The target is a bacterial ubiquinone-binding protein with this sequence: MTEIERSALVMYSAEQMFDLVNDVASYPQFLPGCRGAEVIHSDAQTLEARLELSRAGIRQSFVTRNQLERPKSMTLTLVDGPFESFTGQWQFTPLSEDACKVTFTLAFSMKSRLIAAAAGKIFSDLANQMVAVMCERAEVIYGKPQ

Its site combines acidic residues (Asp23, Glu97, Asp98) with a largely hydrophobic C-terminal patch (Val140, Ile141, Tyr142, Pro145).

The starting binder is an antibody Fv, numbered sequentially along each chain: VH: QVQLQESGPGLVKPSETLSLTCTVSGFSVSSNNIHWVRQAPGKGLEWLGVIRSSGSTIYNTPFTSRLTISVDTSKNQFSLKLSSVTAADTAVYYCARITGSFNQHWGQGTLVTVSS VL: EIVLTQSPDFQSVTPKEKVTITCRASQSAGQSLHWYQQKPDQSPKLLIKHVFELESGIPSRFSGSGSGTDFTLTINSLEAEDAATYYCQQQYFSPWTFGQGTKLEIK

The predicted pose of the binder on its target:
Amino acid sequence: MTEIERSALVMYSAEQMFDLVNDVASYPQFLPGCRGAEVIHSDAQTLEARLELSRAGIRQSFVTRNQLERPKSMTLTLVDGPFESFTGQWQFTPLSEDACKVTFTLAFSMKSRLIAAAAGKIFSDLANQMVAVMCERAEVIYGKPQ
Amino acid sequence: QVQLQESGPGLVKPSETLSLTCTVSGFSVSSNNIHWVRQAPGKGLEWLGVIRSSGSTIYNTPFTSRLTISVDTSKNQFSLKLSSVTAADTAVYYCARITGSFNQHWGQGTLVTVSS
Amino acid sequence: EIVLTQSPDFQSVTPKEKVTITCRASQSAGQSLHWYQQKPDQSPKLLIKHVFELESGIPSRFSGSGSGTDFTLTINSLEAEDAATYYCQQQYFSPWTFGQGTKLEIK
């Protein structure tokens, strides 16, 4: 079982950070190792998407179904992938109209020791970077405050 | 009740600085974001920039060298200064409060004409 | 910068007819696309936020649809008071940008 928790204080609103994280279709543009993203279903309460990751020549694909509570949170559950267990959560806690705390938690285990040895580091490395990557992306799309 | 009102001179000479004030009530100037938008006569809307609750600013790229947006908390006022104006800067200027949840309050706008 | 292109620029319409205005973004605006109505000598009025969300006090004959780069504002049964200029606006990429506007007139 791998458990990851990361947080950051950002000078962007909870709404901005939620919307950025929820734009899964754009992940291949900026998320390291992400080769593809497909939105399978999207509405105000749910987002189901497939991600394809590649690192050091190893490719892995998985599908999550996310339960959305805009702008406060999203809960990630596994639909398909190389995991025995997988749960994740984003939380966006308002600090002001233009600042929030972003928290990402993820707990997972791979289907087998062989899969864990071959590909488990891809997922743990990506999960550890997620908050920092989203913070960098926010500056690109929302502009850097002066 | 939230209110915003733009004010300033209606006429500015070319090459001078356009200076506008947005006087606000019904909300705290230190906890809100104020946007400036302009509209040339008969034309569309153009976003100029924002001053955020922290006092930081983000400007539309063409205006970064000429535009200053500021706040005076003691007067409940926001200010816009646009230097080196030309006839192309003739427009109705609006200030607007736009929250993170995208609730909006606009001033009525003020026309500024740039002419000799 | 995201360029928003509306179509049509102008439309003369009969009351009670359905009106469709399109907005095409030069790159994805996600779901951060909004619609405004502006009448002569007035400030813009928000109609729809985040593609689908009808602003409080706006009649249900207005609706929005689309995603990514292609968005539509629909007025299902046009009323005389709907004569105005309509703008789409994106807040996904800085700077915020508006479409060039669509003017609706009543026949």

All structures and binding effects here are computed predictions, not experimental findings.

## Round 1

Q: Could you tell me whether heavy Ile58Leu + light Tyr92Trp improves affinity?

A: No, predicted affinity drops sharply. Heavy Ile58 rests on target Pro145, while light Tyr92 hydrogen-bonds to target Asp23 and touches Ile141. The variant has no reliable pose, and neither substitution can be blamed alone.

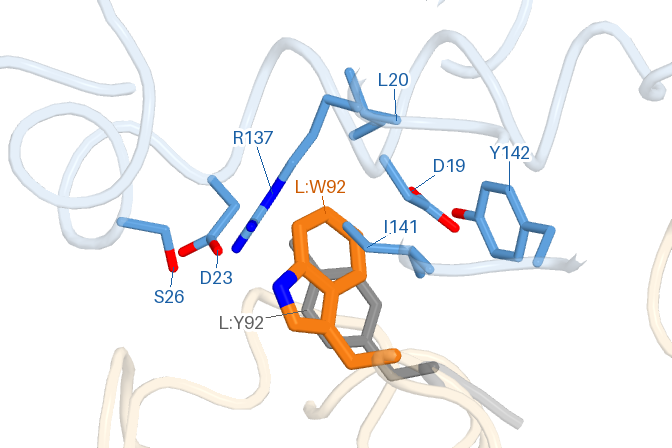
Light Tyr92Trp near target Asp23 and Ile141, with the old side chain gray, the new orange and target residues blue. Each close-up shows one of several predicted models, with close polar atoms joined by dashes; the text goes by what most predictions agree on, which may be fewer bonds.

## Round 2

Q: What is the expected affinity change for heavy Gly100Asp + light Phe93Ser?

A: A large decrease, with no dependable pose. Heavy Gly100's backbone hydrogen-bonds to target Glu97, which might repel aspartate. Light Phe93 covers target Val140 and Ile141, probably a poor setting for small, polar serine.

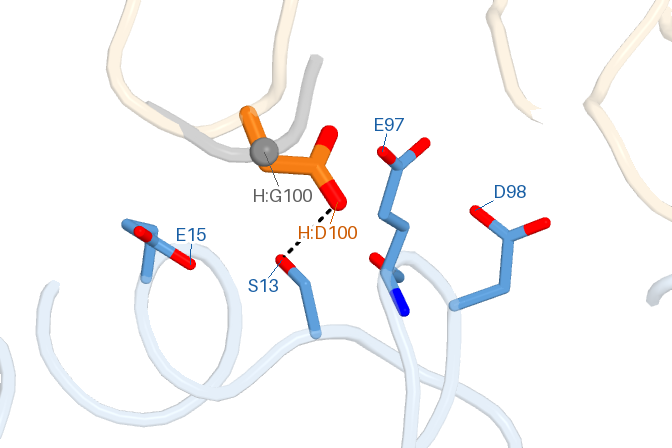
Heavy Gly100Asp near target Glu97 and Asp98.

## Round 3

Q: Briefly, how does light Ser94Trp change binding?

A: It severely erodes predicted binding. Light Ser94, in CDR-L3, shares a backbone hydrogen bond with target Ile141 and lies against Tyr142. Tryptophan may be too bulky here, though its placement is uncertain.

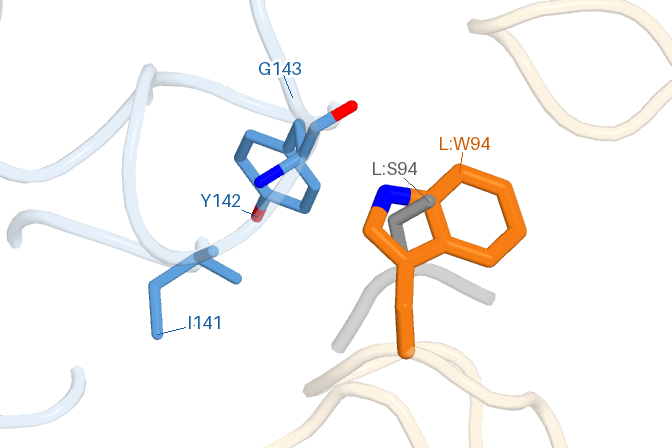
Light Ser94Trp near target Ile141 and Tyr142.

## Round 4

Q: Does light Phe93Met + Ser94Asp improve affinity?

A: No, modelled affinity falls steeply, and the pose is unresolved. Losing the ring against target Val140 and Ile141, or placing a charge beside target Tyr142, could be responsible.

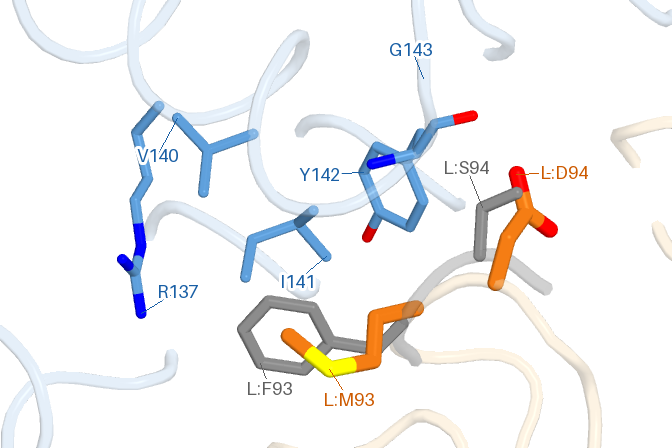
Light Phe93Met + Ser94Asp near target Val140, Ile141 and Tyr142.

## Round 5

Q: What affinity change is expected for light Phe93Leu?

A: A large decrease, without a trustworthy pose. Leucine is still hydrophobic, so target Val140 and Ile141 seem to favor phenylalanine's size and flat shape.

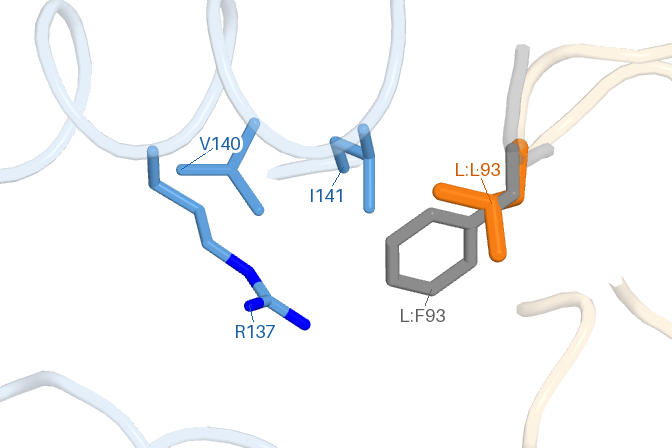
Light Phe93Leu near target Val140 and Ile141.

## Round 6

Q: How does heavy Ile58Glu change binding?

A: It greatly weakens predicted binding, leaving no reliable pose. Isoleucine in CDR-H2 meets the nonpolar ring of target Pro145, probably a poor partner for a carboxylate.

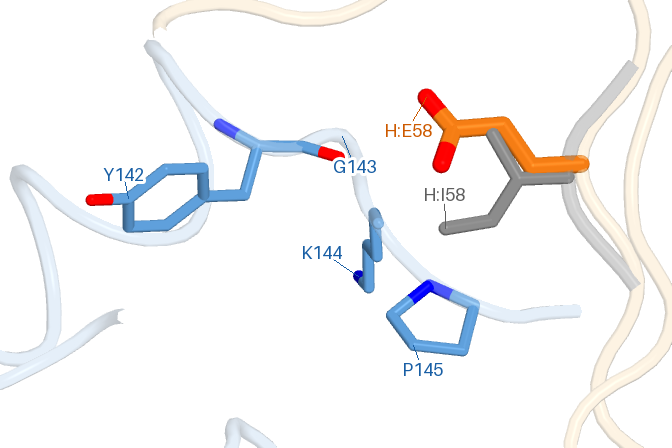
Heavy Ile58Glu, overlaid on the earlier pose, near target Pro145.

## Round 7

Q: Could you say whether heavy Arg52Ile improves affinity?

A: No, computed affinity drops sharply. Heavy Arg52 forms a salt bridge with target Asp98, hydrogen-bonds to the backbones of target Met11 and Asp98, and touches Pro145. Isoleucine's side chain cannot supply those polar bonds, which may explain why no convincing pose emerges.

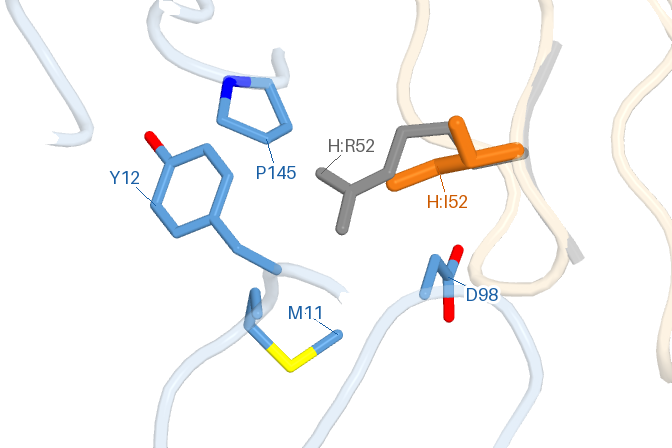
Heavy Arg52Ile, overlaid on the earlier pose, near target Met11 and Asp98.

## Round 8

Q: What is the expected affinity change for light Ser94Val?

A: None to speak of. Compact valine keeps the backbone bond to target Ile141 and the contact with Tyr142, which light Tyr92 now also touches. The starting design remains the running best.

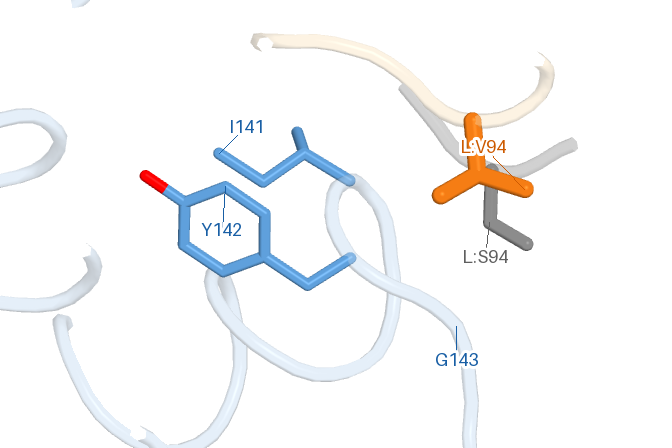
Light Ser94Val near target Ile141 and Tyr142.

## Round 9

Q: How does heavy Arg52Thr + light Phe93Tyr change binding?

A: It badly erodes modelled binding, and the pose is uncertain. Threonine cannot replace the salt bridge to target Asp98, while tyrosine adds a hydroxyl near nonpolar target Val140 and Ile141. Either could matter.

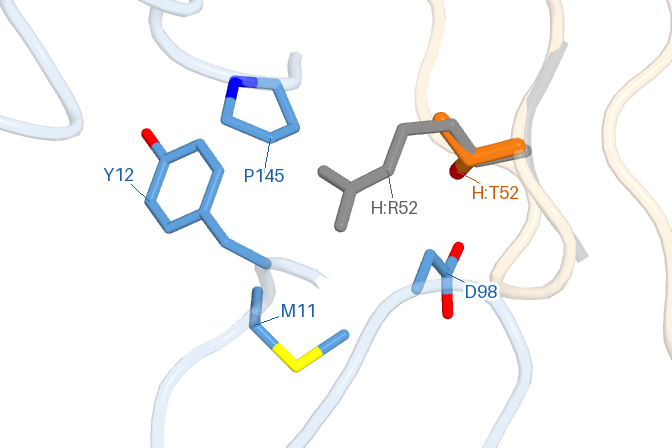
Heavy Arg52Thr, overlaid on the earlier pose, near target Asp98 and Pro145.

## Round 10

Q: Does heavy Ser54Asp improve affinity?

A: Yes, predicted affinity improves, making this the running best. Both serine and aspartate only graze target Met11 and Asp98. Light Tyr92 gains contact with target Tyr142, and heavy Arg52 loses its bond to target Asp98's backbone. These shifts do not clearly explain the gain.

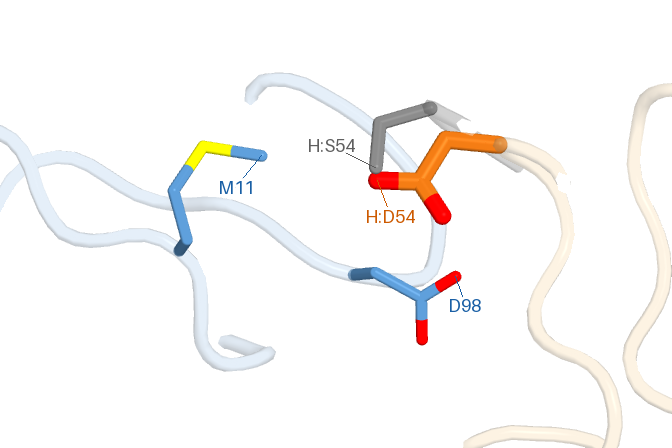
Heavy Ser54Asp near target Met11 and Asp98.

## Round 11

Q: What affinity change is expected for light Phe93Ile + Ser94Arg?

A: A large decrease. Isoleucine still touches target Ile141, but arginine loses serine's backbone bond to that residue and bonds to target Tyr142's backbone instead. Heavy Arg52 loses its bond to target Met11 and its packing against Asp98 and Pro145. New contacts with target Gln146 and Asn22 apparently cannot compensate.

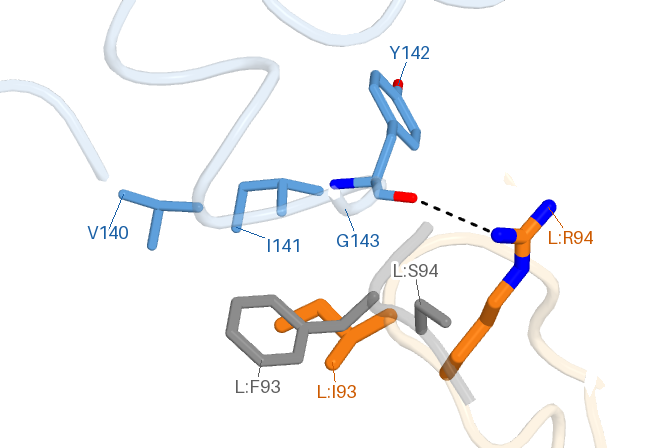
Light Phe93Ile + Ser94Arg near target Ile141 and Tyr142.

## Round 12

Q: How does heavy Gly100Arg + light Tyr92Phe change binding?

A: It greatly weakens predicted binding, with no dependable pose. Phenylalanine lacks tyrosine's hydroxyl for bonding to target Asp23, and arginine may crowd CDR-H3 against target Glu97. Their effects cannot be separated.

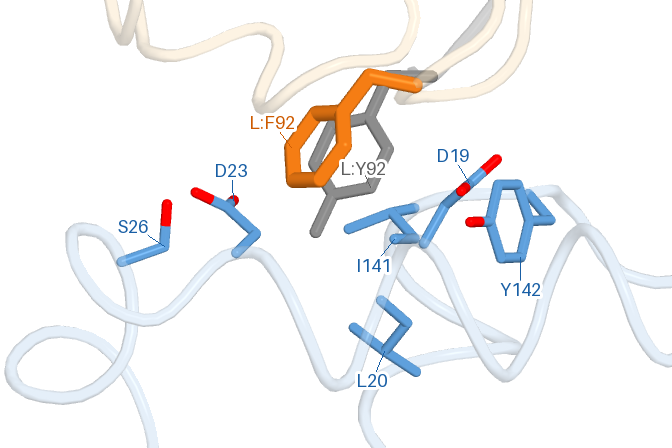
Light Tyr92Phe, overlaid on the earlier pose, near target Asp23 and Ile141.

## Round 13

Q: Could you tell me whether light Ser94Pro improves affinity?

A: No, modelled affinity falls steeply, and the pose is unresolved. Proline stiffens the loop and lacks an amide hydrogen, probably disrupting the backbone bond to target Ile141.

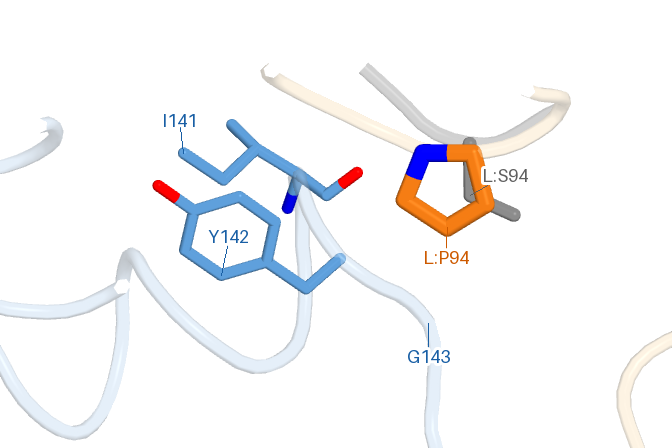
Light Ser94Pro, overlaid on the earlier pose, near target Ile141 and Tyr142.

## Round 14

Q: What is the expected affinity change for heavy Gly100Lys + light Gly30Met?

A: A large decrease, without a reliable pose. Heavy Gly100 bonds to target Glu97, and light Gly30 brushes target Asp23. Either spot may need glycine's smallness or flexibility.

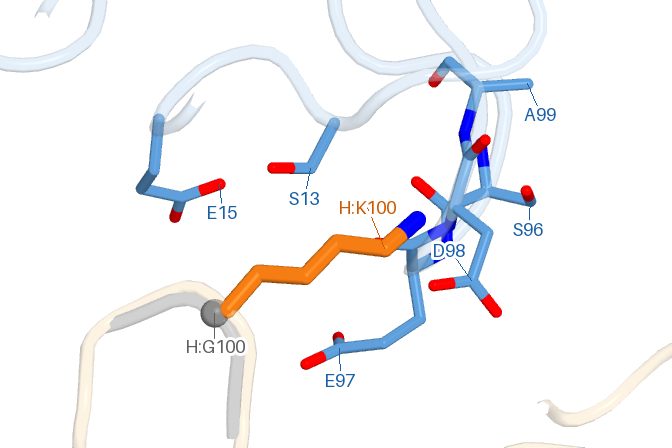
Heavy Gly100Lys, overlaid on the earlier pose, near target Glu15 and Glu97.

## Round 15

Q: Briefly, how does heavy Ile58Val change binding?

A: It erodes predicted binding. Valine still meets target Pro145 but, being one carbon smaller, probably covers it less well.

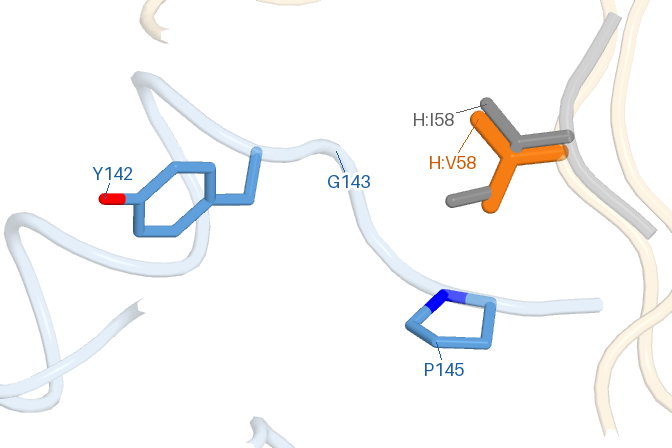
Heavy Ile58Val near target Pro145.

## Round 16

Q: Does heavy Asn32Lys + light Gln31Arg improve affinity?

A: Yes, computed affinity improves, and both join the running best. Light Arg31 keeps glutamine's hydrogen bond to target Ser42 and adds one to Asp43's backbone. Heavy Lys32 grazes target Glu97, whereas asparagine had no steady contact. Target Glu97 trades its bond to heavy Gly100 for one to heavy Asn33's backbone and a salt bridge with heavy Arg97. Positive charge may suit these acidic surroundings, but neither substitution earns the credit alone.

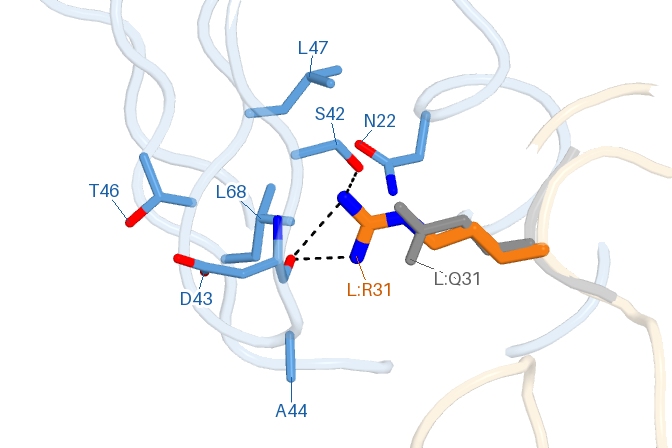
Light Gln31Arg near target Ser42 and Asp43.

## Round 17

Q: What affinity change is expected for light Val51Met?

A: An increase, giving a new running best. Neither residue at this CDR-L2 position steadily touches the target, so the effect is presumably indirect. Target Arg70 gains packing from heavy Phe102 and loses its hydrogen bond with light His50.

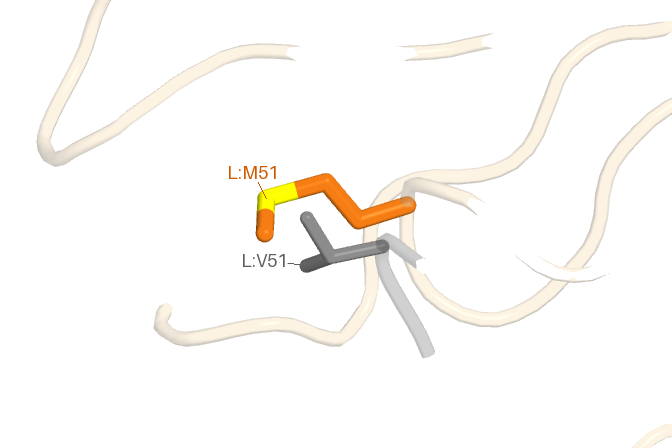
Light Val51Met, with no target residue close enough to draw.

## The overall best

The best design carries heavy Asn32Lys + Ser54Asp and light Gln31Arg + Val51Met, and is predicted to bind far better than the start: VH: QVQLQESGPGLVKPSETLSLTCTVSGFSVSSKNIHWVRQAPGKGLEWLGVIRSDGSTIYNTPFTSRLTISVDTSKNQFSLKLSSVTAADTAVYYCARITGSFNQHWGQGTLVTVSS VL: EIVLTQSPDFQSVTPKEKVTITCRASQSAGRSLHWYQQKPDQSPKLLIKHMFELESGIPSRFSGSGSGTDFTLTINSLEAEDAATYYCQQQYFSPWTFGQGTKLEIK

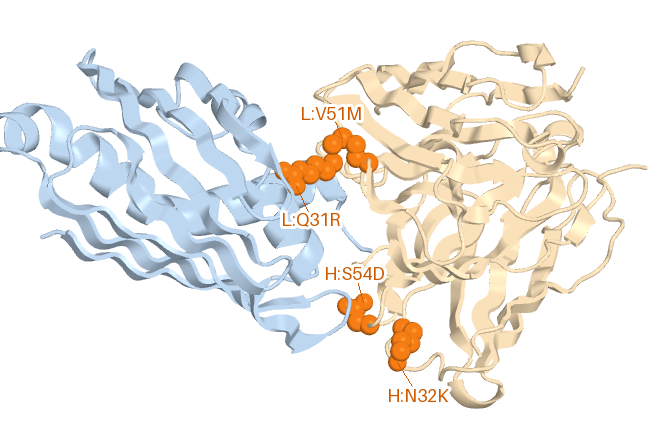
The final complex, with the target pale blue, the binder pale orange and the changed side chains as orange spheres.

## What this target wants

The predictions favor preserving two anchors. In CDR-H2, heavy Arg52 supplies charge and hydrogen bonds at target Asp98 and Met11, while heavy Ile58 covers target Pro145. In CDR-L3, light Tyr92 bonds to target Asp23, light Phe93 sets a ring against target Ile141, and light position 94 suits a compact serine or valine that keeps its backbone bond.

Predicted gains come from outside those anchors: aspartate at heavy 54, methionine at light 51, and the paired basic residues near target Glu97 and Asp43.

The predictions disfavor removing heavy Arg52, shrinking or charging heavy Ile58, losing the ring at light 93, and putting bulk or proline at light 94. Replacing heavy Gly100 or light Tyr92 also looks risky, although neither is tested alone.